Side chain swaps in a minibinder for a hemerythrin domain protein

The target was a hemerythrin domain-containing protein from Actinomycetes. Its binding site was a mostly helical surface, with acidic side chains on either side of a hydrophobic patch.

Target sequence: MTVCQYCGCRDIPLIKEFIAEHESIVNLAGQVRGALDRGDIAGAREQLRRLQDTLREHWAGEEQGLFTVMRDEPECAGYVDALECEHREMAAVVAAADLTTVAGRELVLASLAALRPHIEKEEDGLFPMSLTTLSGEQWNSAIAAWELAHRRAMPS

The starting minibinder, 85 residues long: SAKAEARFMFKFLLKQVQRINPSLTNEKMEEEQKEFKKLLDAGDAEGVKKLAQKYVDAAKGNPKLFDAAQKFMKRIKKLLVEIAN

A model of the two together, with the target as the first chain:
């Protein structure tokens, strides 16, 4: 019988996965920016689509799980709502992106620049709050949502 | 806003410290939140950091809370830079 590693544990597997996903997102965002800097619009569009797909999966895993259980803590609900609003704002920019125009490229670049501050709110705010707040059942619920969104089992 | 987020982070830290130190009364927590706001509104970034650090240090008795408190402090410091700009 395996002892539950999610209750009160600093090294929660779900948090490690989200951090790894953040690193992948930042890398993809850098690839979009690099392609735009070179004037490679077709390449930038390809990388932006990969970024969009990665963000969609990552945000589903956050929103359906960790964000849902954290919102049940009344004092955290506003913090969660603000993060989710930022997801919708970024999703809208990426979905409507027109990289053939100066305005479209500038809008995308501004949205990409907002990724790091957004991630910091999660990694230095929400994630530490979750470690001090969530029960084992809430962790298991968040993990199940992540597994559903990613269509794979949580690595140990 | 950056100020609102900083005040929230400090309030949250106080509540977690209260869990491990019940002598930290609700009245004292209100006093500390008022002082935090006063320092923040005055642009006294060093005063804000010193006040927050007091409760980061108070979290040392619980390793999980201490780790979280250090991250809250990192966030507060970042917000102070944003407020100053």

All structures and binding outcomes described here were predicted by a model, and none was measured.

The starting binder faced the site with two helices. From helix 1, F8 and F12 lay against the surface formed by target E75, C76, Y79 and M129. From helix 4, A68 and F72 rested on target P128, while K74 and K78 formed salt bridges with target D124 and E120. Each mutant was compared with the reference, meaning the best design up to that point.

The first mutant, A68Y, was predicted to lose much of its affinity for the target. The binder's small alanine had sat directly against target P128, and with tyrosine in its place the model could not dock the binder reliably. That left no new contacts to inspect, but a rigid aromatic ring was probably too bulky for the space beside the proline.

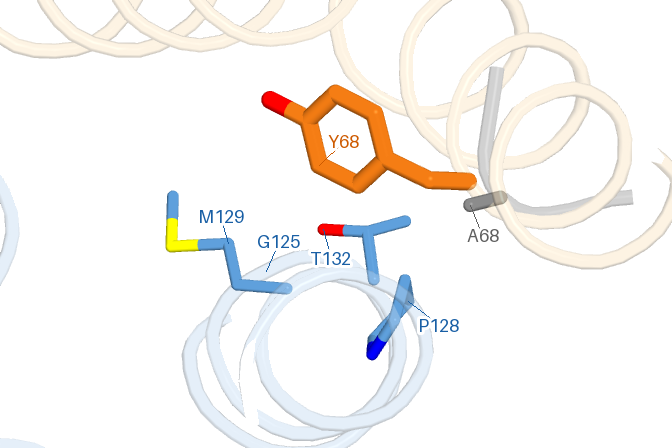
A68Y near target G125, P128, M129 and T132, with the old side chain in gray, the new one in orange and target residues in blue. The close-ups each come from a single predicted structure, whose polar contacts are dashed; the text follows the consensus of the predictions, so the two can differ.

When E5P+P63L was introduced, the modelled complex was far weaker, with no dependable binding geometry. Binder E5 had leaned on target Y79 and hydrogen bonded to it, whereas P63 in helix 4 had no consistent target contact. Proline cannot reproduce glutamate's side chain hydrogen bond and may have distorted helix 1, though either swap could have contributed.

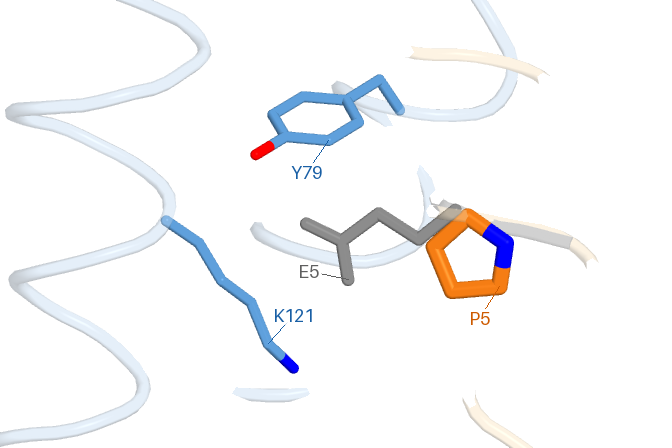
E5P beside target Y79 and K121, with the mutant overlaid on the reference pose.

Predicted binding under F12W was severely impaired. Binder F12 had touched target E75, C76 and M129. Tryptophan held on to C76 and M129, lost E75 and added a hydrogen bond to target T132. The larger ring system may have fitted this patch too poorly for the new bond to compensate.

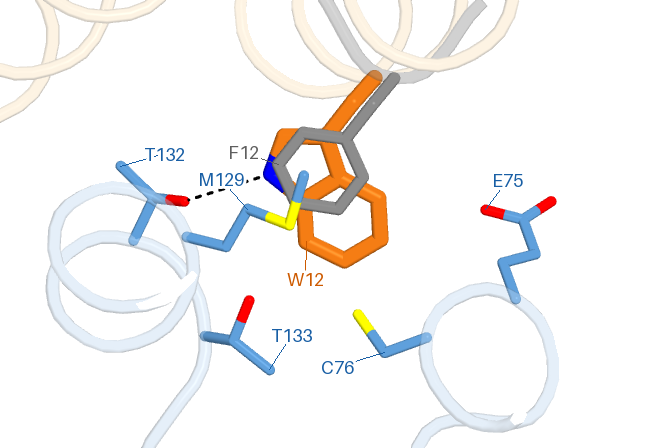
F12W among target E75, C76, M129, T132 and T133.

The Q16A mutant performed better than the reference in the prediction, and took its place. Q16 in helix 1 had only grazed target E75 and T132, and alanine still grazed T132. Most of the changes lay elsewhere. Binder M9 met target G125, binder K11 formed a salt bridge with target E75, and binder R19 hydrogen bonded to the backbone of target L131. Meanwhile, binder K15 and K64 stopped resting against target E75 and L131, respectively. Trimming a polar side chain that did little may have let its neighbors settle more comfortably.

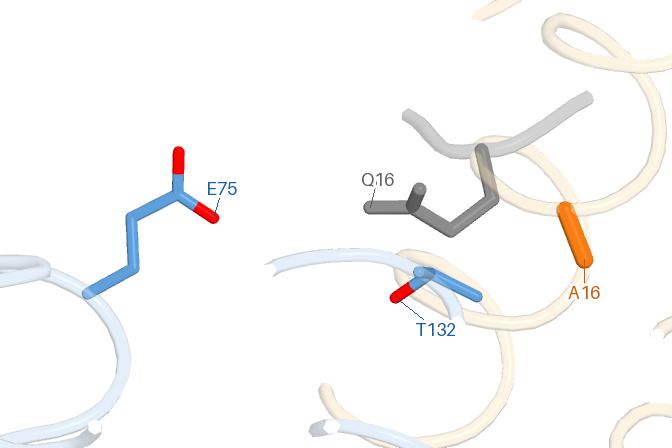
Q16A next to target E75 and T132.

F12L, made on this new reference, was computed to be strongly unfavorable. The binder's phenylalanine had lain against target C76 and M129, and the leucine version found no convincing placement. Leucine is also hydrophobic, so the result suggested that the reach and flat face of the ring mattered here.

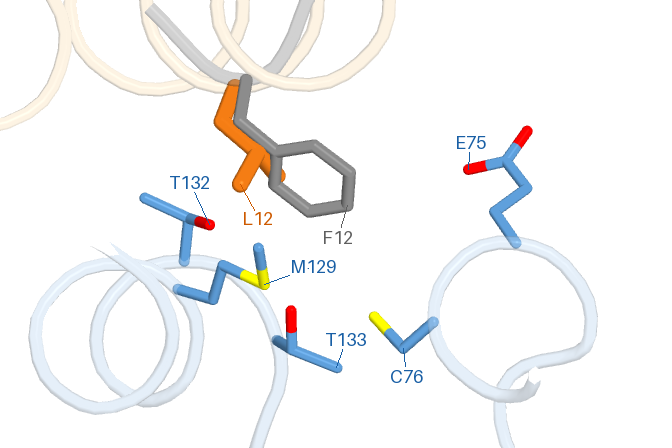
F12L with target E75, C76, M129, T132 and T133.

The K74N mutant was expected to lose affinity. K74 in helix 4 had lain along target D124 and formed a salt bridge with it. Asparagine, shorter and uncharged, made no lasting contact with the target. Binder K71 picked up a contact with target C9, but this apparently did not make up for the missing charge pair.

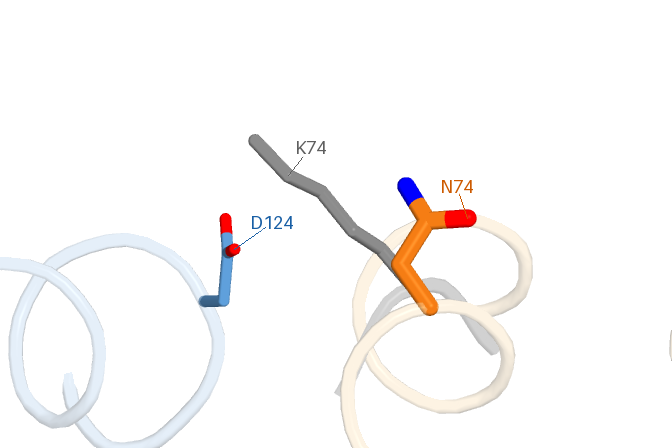
K74N opposite target D124.

With M9S+F72W, the predicted complex was much weaker, and the binder's position became uncertain. Binder M9 had covered target Y79 and G125, and binder F72 had covered target P128 and M129. Serine removed hydrophobic surface from helix 1, while tryptophan added bulk to helix 4. A gap or a clash could each explain the loss, and the pair did not distinguish between them.

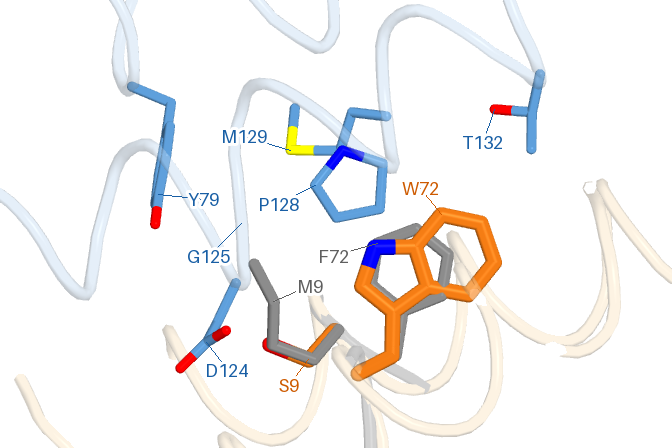
M9S+F72W overlaid on the reference pose, near target Y79, G125, P128 and M129.

The K11Y+K71A mutant fared worse than the reference in the model. In helix 1, tyrosine replaced the lysine's salt bridge to target E75 with a hydrogen bond and close packing, and binder F12 also came to touch E75. In helix 4, alanine still reached target D124 and P128, as K71 had. Removing positive charge beside an acidic surface was a plausible cause, although neither swap was tested alone.

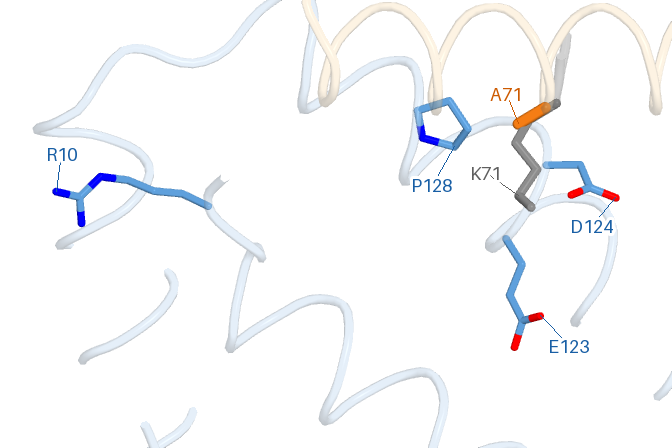
K71A near target R10, E123, D124 and P128.

D67G had no clear effect on predicted binding, so the reference stayed as it was. D67 in helix 4 had rested on target C9, while glycine only brushed the neighboring loop residue G8. Binder K71 also gained a salt bridge to target D124. Either the aspartate's contact was worth little, or the gains and losses balanced.

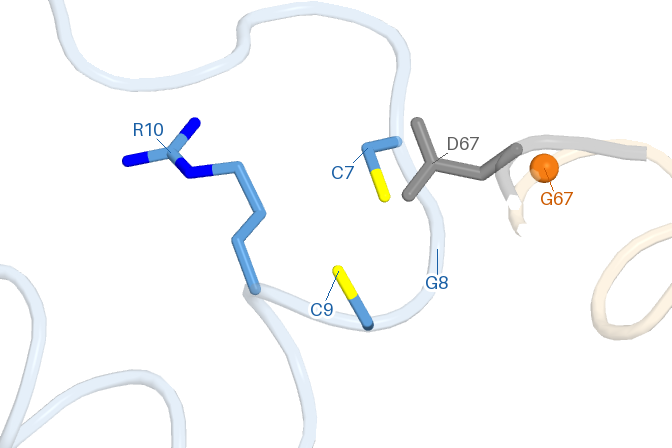
D67G alongside target C7, G8, C9 and R10.

The F8L mutant was predicted to gain affinity, and the swap joined Q16A in the reference. F8 in helix 1 had spanned target E75, Y79 and M129. Leucine kept E75 and Y79 without reaching M129 in this model, and binder K11 now packed against E75. A smaller hydrophobic side chain may have left the lysine more room. The same exchange of phenylalanine for leucine had been costly at position 12, just one helical turn away.

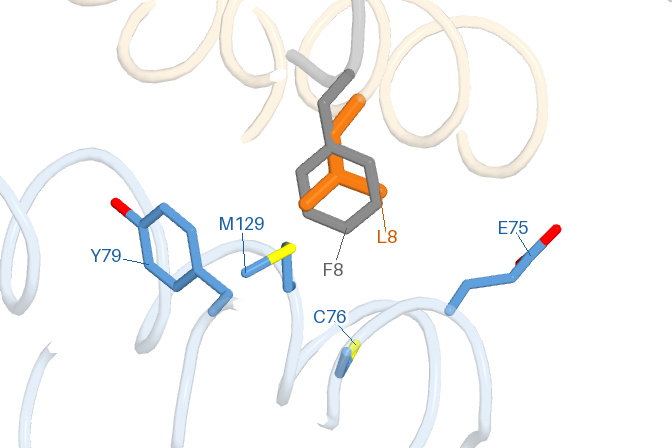
F8L beside target E75, C76, Y79 and M129.

When K71T was introduced, the modelled complex was about as tight as before, and the swap was not kept. Threonine preserved the binder's contacts with target D124 and P128 and removed a positive charge that had sat near target R10. Easing that repulsion brought no evident benefit, perhaps because the lysine had also been attracted to nearby acidic residues.

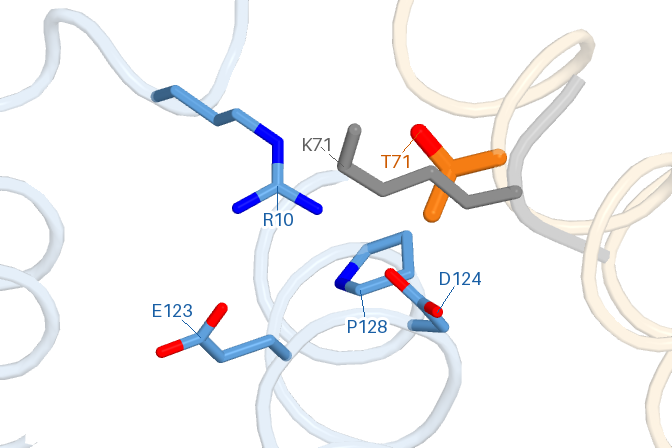
K71T with target R10, E123, D124 and P128.

Computed binding under R19K+A68I was improved, and both swaps were carried forward. At binder position 19, lysine kept the packing and backbone hydrogen bond with target T132 but gave up arginine's bond to the L131 backbone. At position 68, isoleucine kept target P128 and extended to L131. Binder F12 added contacts with target T132 and T133, and binder K71 formed a salt bridge with target D124. Isoleucine may have filled space that alanine left empty and tyrosine could not fit, but the credit belonged to the pair.

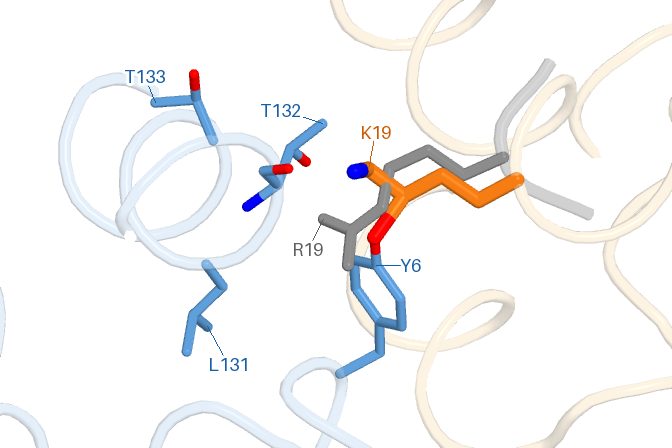
R19K near target Y6, L131, T132 and T133.

The K64Q+K78R mutant performed on par with the reference in the prediction and was set aside. Binder K64 had touched Y6 and C7 in a target loop, and glutamine retained only C7. Further along helix 4, arginine maintained the salt bridge from position 78 to target E120, as its positive charge would suggest. The bridge between binder K71 and target D124 disappeared with no obvious net cost.

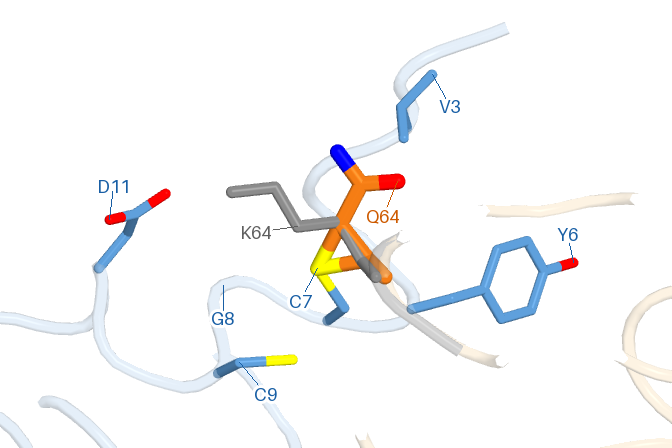
K64Q beside target Y6, C7, G8 and C9.

R75I was unfavorable for predicted binding. Both arginine and isoleucine at this helix 4 position lay against target D124, so the local contacts did not explain the drop. Over on helix 1, binder E5 lost its hydrogen bond to target Y79. That shift, or the removal of a positive charge near the aspartate, may have been responsible.

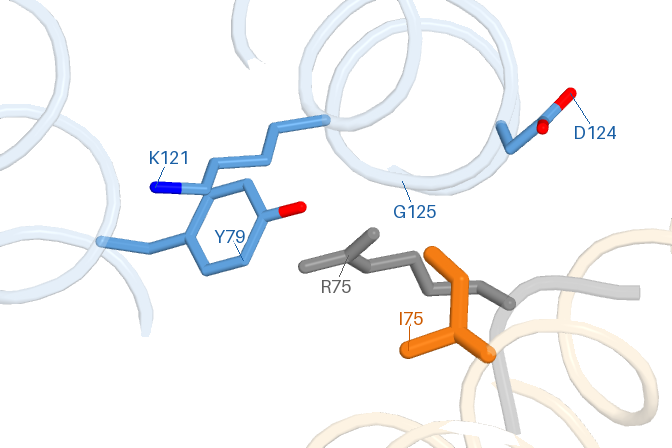
R75I among target Y79, K121, D124 and G125.

The F12M+I68M mutant was expected to lose a great deal of affinity. Binder F12 had stretched across target E75, C76, M129, T132 and T133, of which methionine kept only E75 and M129. At binder position 68, methionine left target P128 and touched L131 and T132. Binder R75 also lost contact with target D124 and sat near the like-charged target K121, and binder E5 lost its hydrogen bond to target Y79. The flexible methionines probably matched the surface less well. Their effects could not be separated, though the result agreed with the earlier sensitivity of position 12.

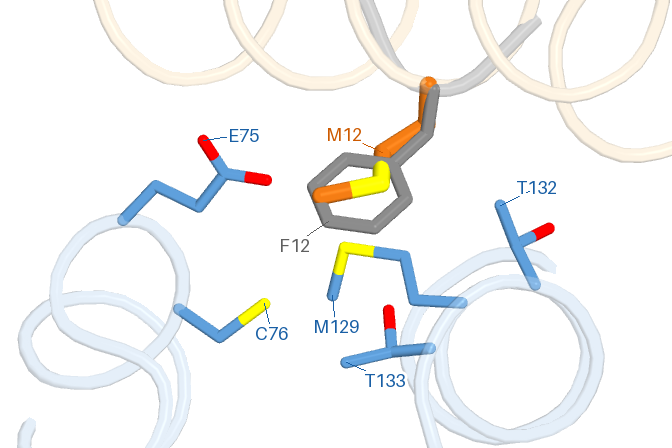
F12M with target E75, C76, M129, T132 and T133.

The best design overall carried F8L+Q16A+R19K+A68I. It was predicted to bind far better than the starting design, and its interface was modelled with confidence.

Final sequence: SAKAEARLMFKFLLKAVQKINPSLTNEKMEEEQKEFKKLLDAGDAEGVKKLAQKYVDAAKGNPKLFDIAQKFMKRIKKLLVEIAN

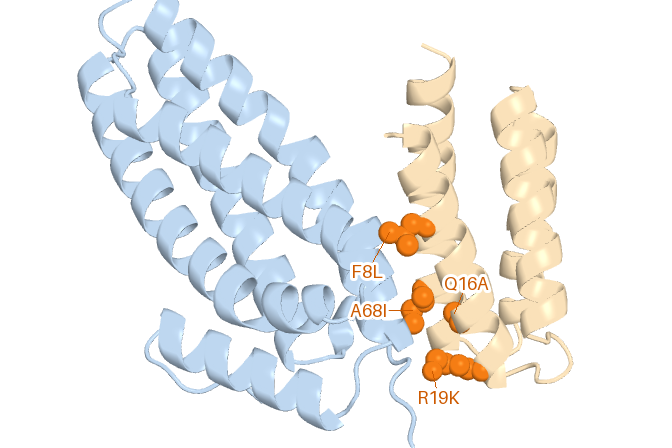
The whole final complex, with the target in pale blue, the binder in pale orange and the side chains that differ from the start as orange spheres.

Taken together, the predictions favored a closely fitted hydrophobic center over target P128 and M129, supplied by binder L8, M9, F12, I68 and F72. Phenylalanine at position 12 was the clearest preference, while position 8 did better with leucine and position 16 with a small alanine. Isoleucine suited position 68 when accompanied by K19, which hydrogen bonded to the backbone of target T132. The case for M9 and F72 rested on their contacts and on a mutant that changed both.

Around that center, the predictions favored positive side chains facing the target's acids: binder K11 and K15 at E75, binder K74 and R75 at D124, and lysine or arginine in binder position 78 at E120. Binder E5 added a hydrogen bond to target Y79, while binder positions 64, 67 and 71 tolerated some change. The things to avoid were a bulky ring at position 68, any of the tested replacements for F12, neutral residues at 74 or 75, and possibly proline in helix 1.